Side-chain preferences of a minibinder against a DUF6911 family protein

This site on the DUF6911 family protein of Ralstonia pseudosolanacearum poses a mixed chemical problem. A binder must satisfy the backbone of an exposed strand while covering a sheet where hydrophobic and aromatic side chains lie among charges of both signs. All structures and binding effects described here are computed, not measured.

Target sequence: MKVTFGGYVIGSNEARNKLPLVINPSSEEISKRVFAVSGGVGVLAMRPDPAPEFGPLELTLYAEGGRFLLLLTEISEDGECNVRTLTNEDAASDFVSILGEMYPAKAVTSNSILVCSVFVEFSKVGDVSSGLMN

Starting binder, 64 residues: LPNPRQLVLLRVRFPDGRQRRVLAKRDPDSPDGARFTVTVDPKGLSADDLREIAEAARRALFSN

The predicted pose of the binder on its target:
């Protein structure tokens, strides 16, 4: 399976600095990019290429201030588009701001190691365990 | 206190001039999560179009 891995970091001037597209990134390349956005503000996106007829189309990370929102966009066989998030019942029932939008804290993590492992799994399988993202 | 929307109807305009009416809805069975569904007429939409629609829906649901 082929995946593309791209994104951008947001600099101090609020400009988007595009990251070069990487095809089939190693775990080291994934970790370097997650680390790069964990120190500031950025977005990472991994996509299967070619896009499948059904199933996951994109795994996206929105990062700000050491906080991470992971979204998995998929198309079901009935034609609906579903977006899955982390399922963390242990987190507080409050909201976190990421890139100007407010998300439930249960969908947001500060665990960069978890984020890397999710991207690695997606790069190998083209999906993420439903126990992690639902 | 933030109050993200549960349901949004939006019109997505593509650079080529196509438009689609999109219904975005947060999952009522996951009130503490950010899961949502997007309903749109799928005719003539590519994977890139669907990604763009999902991004627009996300911004509409979770904007302040």
């Amino acid at each position: 399976m082929k995946v593309t891995f791209g994104g951008y970091v947001i600099g101090s001037n609020e400009a988007r600095n595009k990251l070069p597209l990487v095809i089939n990134p190693s775990s080291e390349e994934i970790s370097k990019r997650v680390f790069a956005v964990s120190g500031g503000v950025g977005v990472l996106a991994m996509r299967p290429d070619p896009a499948p007829e059904f199933g996951p189309l994109e795994l996206t990370l929105y990062a700000e201030g050491g906080r991470f929102l992971l979204l998995l966009t998929e198309i079901s066989e009935d034609g609906e588009c579903n977006v899955r998030t982390l399922t963390n019942e242990d987190a507080a029932s409050d909201f976190v701001s990421i890139l100007g939008e407010m998300y439930p804290a249960k969908a947001v993590t500060s665990n960069s190691i978890l984020v890397c492992s999710v991207f690695v799994e997606f790069s190998k399988v083209g999906d993420v365990s439903s126990g992690l993202m639902n | 206190l933030p109050n993200p929307r549960q349901l949004v109807l939006l019109r997505v305009r593509f650079p080529d001039g196509r438009q689609r009416r999109v219904l975005a809805k947060r999952d009522p069975d996951s009130p503490d999560g950010a899961r949502f569904t997007v309903t749109v007429d799928p005719k003539g939409l590519s994977a890139d179009d669907l990604r763009e629609i999902a991004e627009a829906a996300r911004r509409a649901l979770f904007s302040n």

The binder's third strand pairs with target Cys81 and Val83, while its helix runs from target Leu57 past Tyr62 to Tyr103. Each variant is made from and compared with the reference, the best design so far, which is initially the starting binder.

Phe36Leu with Leu50Trp is predicted to be very harmful. In the reference, strand residue Phe36 rests against target Val83 and shares a backbone hydrogen bond with it, while helix residue Leu50 meets target Leu57. The variant has no reliable bound structure, so the effects of shrinking one side chain and enlarging the other cannot be separated.

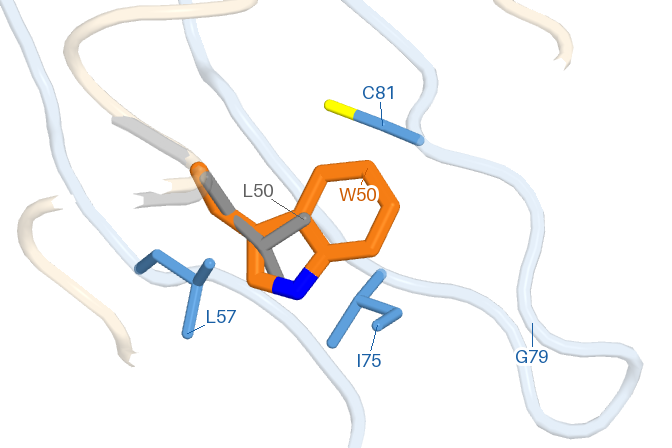
Leu50Trp is overlaid on the reference pose near target Leu57, Ile75, Gly79 and Cys81, with the old side chain gray, the new orange and target residues blue. Each close-up shows one of several predicted models, with close polar atoms joined by dashes; the text follows the consensus of the predictions, so the two can differ.

The helix substitutions Arg51Tyr and Phe62Ile together are expected to reduce affinity sharply. Arg51 normally lies along target Arg47 and Glu58 and hydrogen-bonds to the Leu57 backbone. Phe62 sits against target Glu101 and Tyr103 and pairs with the Met102 backbone. No dependable pose emerges, and either change could be responsible.

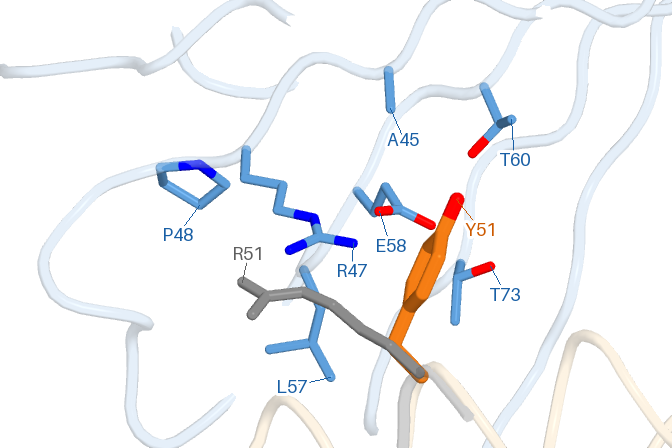
Arg51Tyr is overlaid on the reference pose near target Arg47, Leu57 and Glu58.

Glu55Trp, in mid-helix, is computed to be strongly unfavorable. Glutamate hydrogen-bonds to target Tyr62, whereas the tryptophan variant cannot be placed with confidence. The bulky indole may simply be too large for this spot.

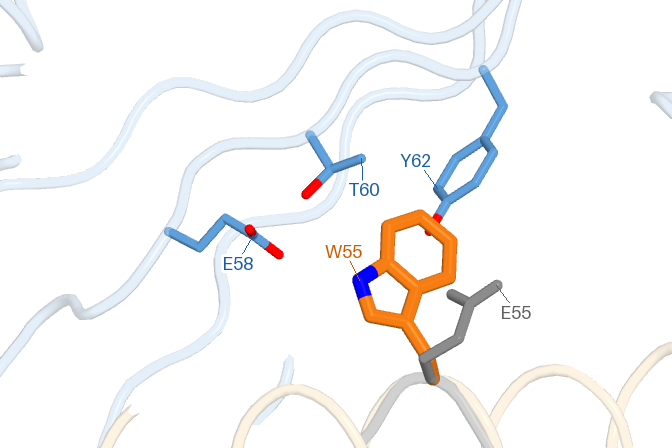
Glu55Trp is overlaid on the reference pose near target Glu58, Thr60 and Tyr62.

Combining Gly33Val with Val38Phe is predicted to be very harmful. Loop residue Gly33 only grazes target Thr85 and Pro104, and strand residue Val38 pairs with the backbone of target Cys81. Added bulk could distort either the loop or the strand, but the variant's placement is too uncertain to tell.

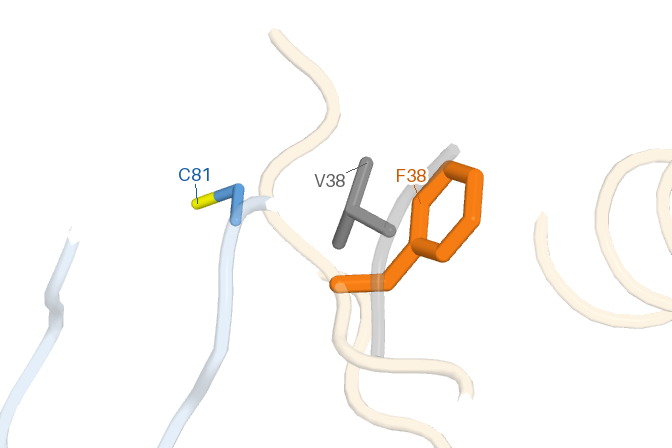
Val38Phe is shown with target Cys81.

Arg35Lys with Phe36Ile is computed to be highly unfavorable. Arg35, just before the strand, hydrogen-bonds to target Asn134, and Phe36 covers target Val83. No trustworthy complex results. Loss of the aromatic ring is a plausible cause, though this pair does not isolate it.

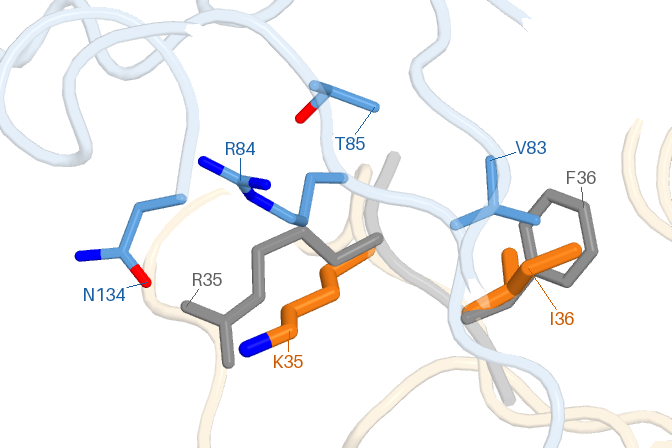
Arg35Lys and Phe36Ile are overlaid on the reference pose near target Val83, Arg84, Thr85 and Asn134.

Phe36Val and Arg59Ala together are expected to reduce affinity greatly. They remove both the ring over target Val83 and a helix salt bridge to target Glu101. Either loss may matter, and the binding mode is left unresolved.

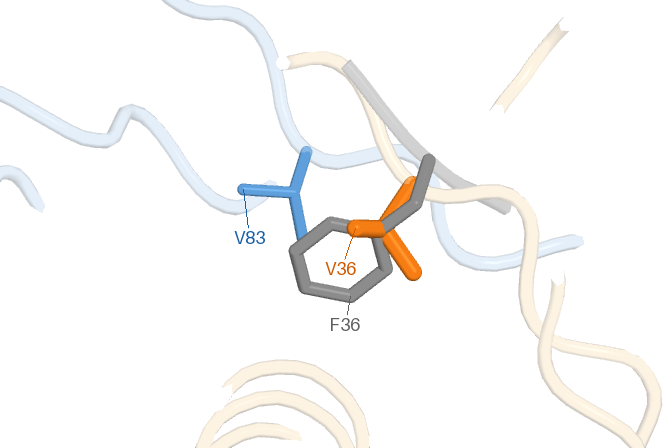
Phe36Val is overlaid on the reference pose beside target Val83.

Pro42Arg, in the loop between strand and helix, is predicted to be helpful. Proline makes no consistent target contact, while arginine brushes target Glu53, Phe54, Ile75 and Gly79. Binder Leu50 also gains contact with target Ile75, so the benefit may come partly from better seating of the helix. This variant becomes the reference.

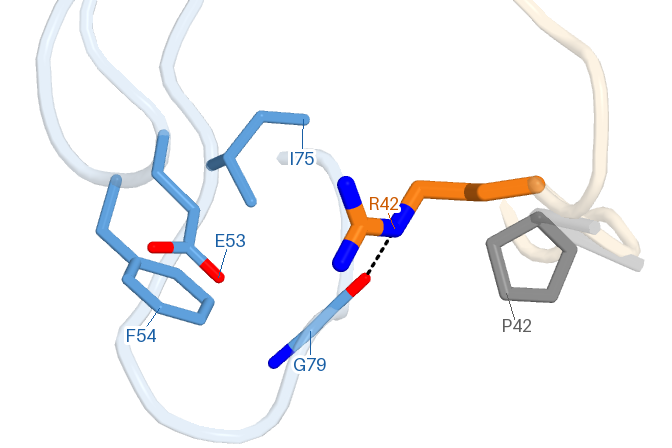
Pro42Arg is shown with target Glu53, Phe54, Ile75 and Gly79.

Pairing Phe36Leu with Glu55Phe is computed to be strongly unfavorable. Leu36 keeps both backbone and packing contacts with target Val83, but Phe55 cannot hydrogen-bond to target Tyr62 and hardly meets it. Binder Phe62 also loses contact with target Glu101. New contacts with target Glu80, Asn82 and Asn134 evidently do not compensate, and neither substitution can be singled out.

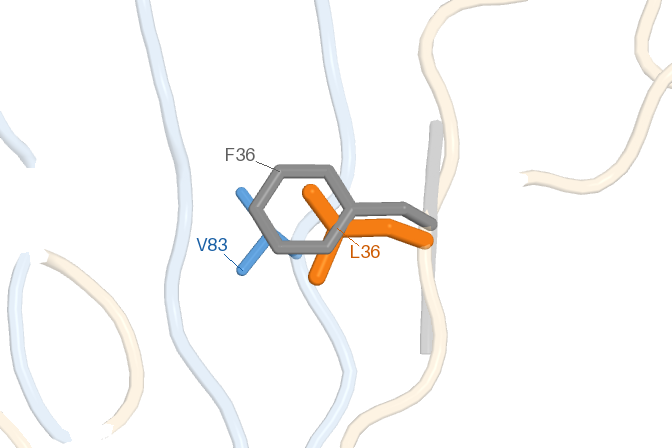
Phe36Leu is shown with target Val83.

Gly33Asp with Phe62Trp is predicted to be very harmful. Both original residues lie by target Pro104, and Phe62 also fits against target Glu101 and Tyr103. A new charge or a larger ring might disrupt this corner, although there is no credible pose to confirm either idea.

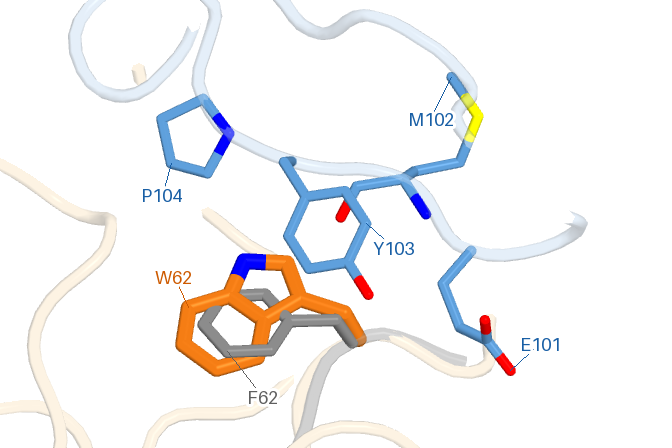
Phe62Trp is overlaid on the reference pose near target Glu101, Met102, Tyr103 and Pro104.

The charge reversal Glu55Arg is predicted to be harmless, with no gain. The hydrogen bond to target Tyr62 gives way to a salt bridge with target Glu58, close to the like charge of target Arg47. These effects may roughly cancel, and the reference stands.

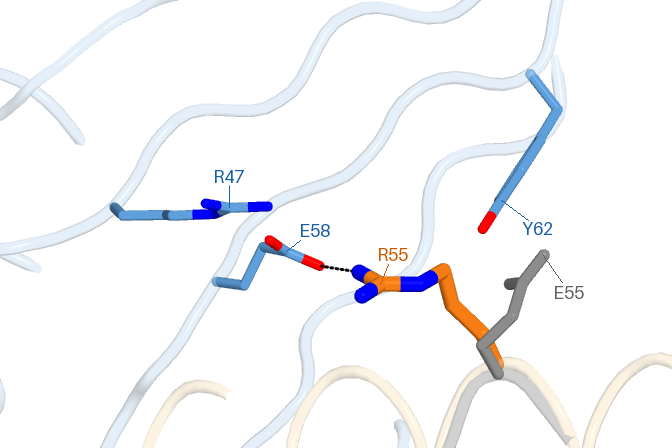
Glu55Arg is shown with target Arg47, Glu58 and Tyr62.

Arg35Lys alone is expected to leave affinity about the same and is not kept. Lysine preserves the contact with target Asn134 and hydrogen-bonds to its backbone. This points to Phe36Ile as the likelier problem in the earlier pair, although that variant lacks Arg42.

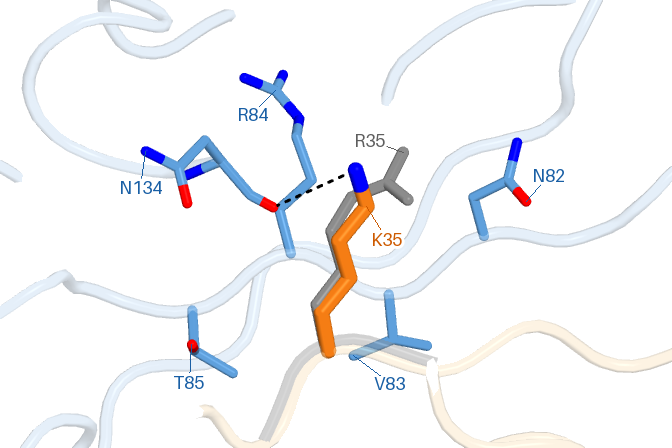
Arg35Lys is shown with target Asn82, Arg84 and Asn134.

Val40Phe with Glu55Asp is computed to be favorable. Val40, just past the strand, has no lasting target contact, whereas phenylalanine reaches target Cys81. The shorter Asp55 retains the hydrogen bond to target Tyr62. Binder Thr37 and Arg59 gain packing against target Glu80 and Glu101, respectively, while binder Ala34 leaves target Thr85. Extra hydrophobic cover may explain the gain, but the credit belongs to the pair, and both enter the reference.

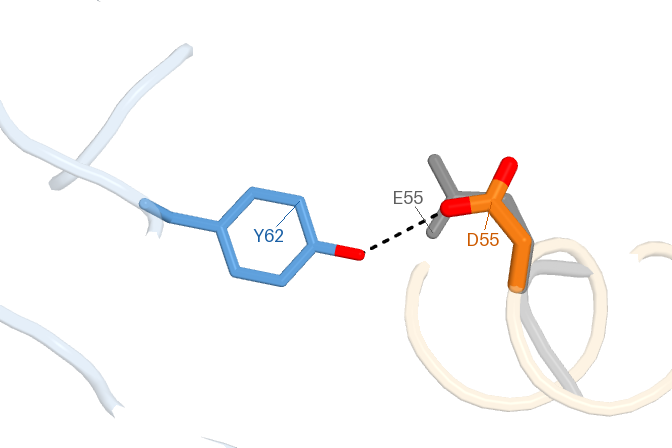
Glu55Asp is shown with target Tyr62.

The loop substitution Asp32Ser is expected to enhance affinity. Aspartate leans on target Lys106, while serine hydrogen-bonds to target Thr85 and touches Ala107. Binder Pro31 now meets target Thr87 and Asn134, and binder Ala34 meets target Pro104. The small hydroxyl side chain appears to let the whole loop settle against the target, and Ser32 is carried forward.

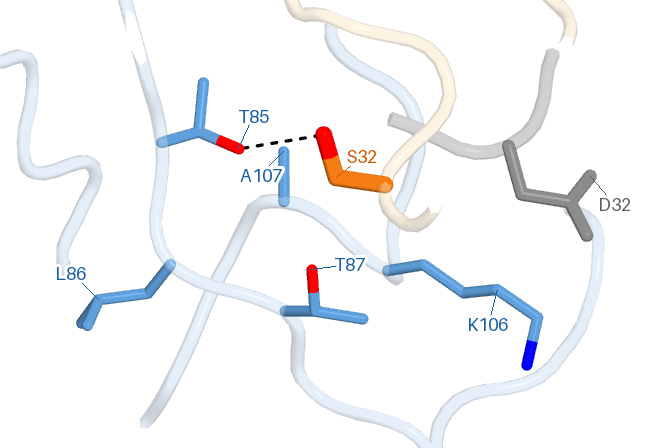
Asp32Ser is shown with target Thr85, Thr87, Lys106 and Ala107, with the old binder overlaid on the new pose.

Together, Ser32Trp and Arg51Asp are predicted to be very harmful. Trp32 lies against target Ser93 and Lys106, and both the bond to target Thr85 and the contacts of binder Pro31 disappear. Binder Asp51 and Asp48 form salt bridges with target Arg47, but Asp51 lacks the bond to the target Leu57 backbone and sits near the negative target Glu58. Whichever substitution dominates, the new salt bridges do not rescue the pair.

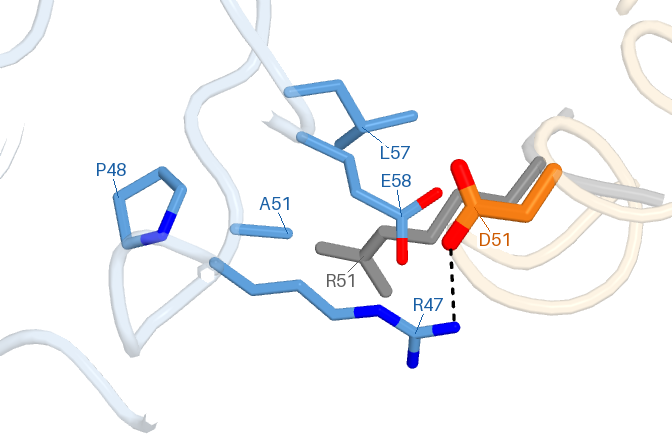
Arg51Asp is shown with target Arg47, Leu57 and Glu58.

Val38Met is computed to be neutral and is not adopted. Methionine keeps the strand pairing and packing with target Cys81 and extends to Asn82. Hydrogen bonds from binder Thr39 to target Glu80 and from binder Arg42 to the target Glu53 backbone are lost, perhaps offsetting the added contact.

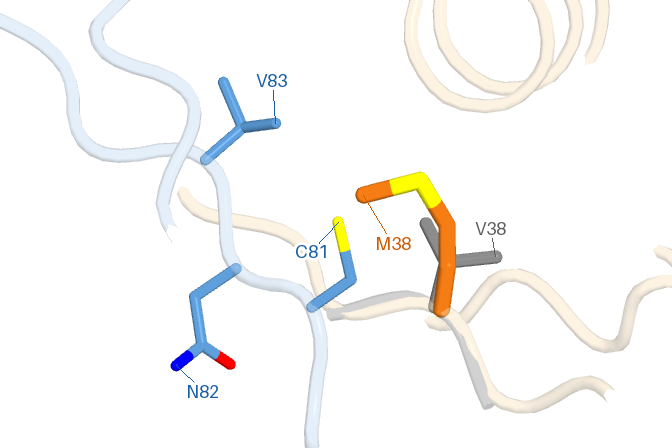
Val38Met is shown with target Cys81, Asn82 and Val83.

Ser32Glu is expected to reduce affinity. Glutamate gains a salt bridge with target Lys106 but gives up target Thr85 and Ala107, and binder Pro31 and Ala34 lose the contacts that accompany serine. A snug loop seems worth more than this charge pair, and serine stays.

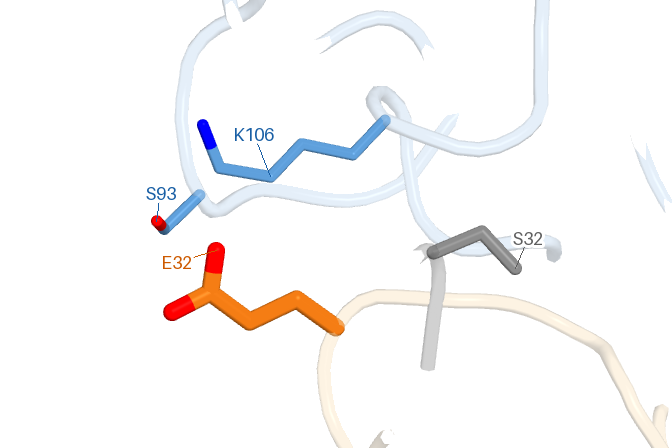
Ser32Glu is shown with target Ser93 and Lys106, with the old binder overlaid on the new pose.

Asp55Tyr is predicted to be harmless but brings no advantage, so aspartate remains. The hydrogen bond to target Tyr62 fades to a glancing contact, while binder Arg59 gains a salt bridge with target Glu101. That hydrogen bond thus appears dispensable, and an aromatic ring is not in itself excluded here.

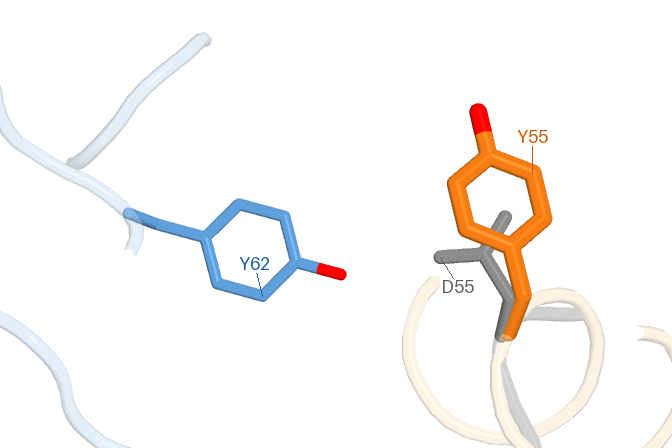
Asp55Tyr is shown with target Tyr62.

Near the binder's amino terminus, Pro4Leu is computed to be neutral and is not retained. Proline touches target Phe95, and leucine adds target Met102 and Pro104. The contacts do not explain why this broader coverage brings no gain.

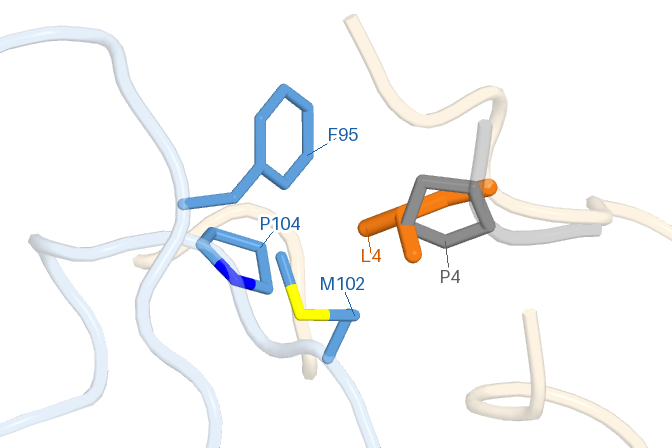
Pro4Leu is shown with target Phe95, Met102 and Pro104.

The best design overall carries Asp32Ser, Val40Phe, Pro42Arg and Glu55Asp. It is computed to be far more favorable than the start, and its interface is confidently predicted.

Final sequence: LPNPRQLVLLRVRFPDGRQRRVLAKRDPDSPSGARFTVTFDRKGLSADDLREIADAARRALFSN

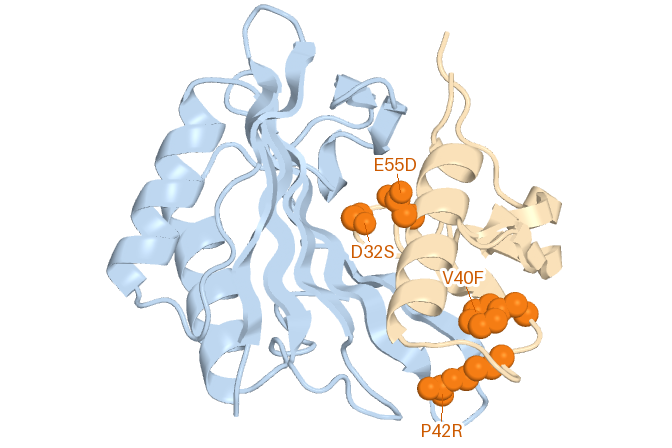
The final complex has the target in pale blue and the binder in pale orange, with side chains that differ from the start as orange spheres.

The predictions favor a binder whose strand pairs with target Val83 and Cys81 through positions 36 and 38, with phenylalanine at 36 and valine or methionine at 38. On the helix, they favor keeping Leu50 against target Leu57 and Ile75, Arg51 at the target Leu57 backbone, and Phe62 against target Glu101 through Pro104. Every variant replacing binder residue 36, 50, 51 or 62 is predicted to be very harmful, though each carries a second substitution. Binder Arg58 links target Tyr62, Glu101 and Tyr103 but is never varied.

Around this core, the predictions favor a small hydroxyl side chain at binder position 32, arginine at 42, and phenylalanine at 40 together with aspartate at 55. They tolerate leucine at 4, lysine at 35, and arginine or tyrosine at 55. They argue against tryptophan at 55 and acidic residues at 32 and, on the evidence of paired substitutions only, against replacing Gly33 or putting a large ring at 32 or 38.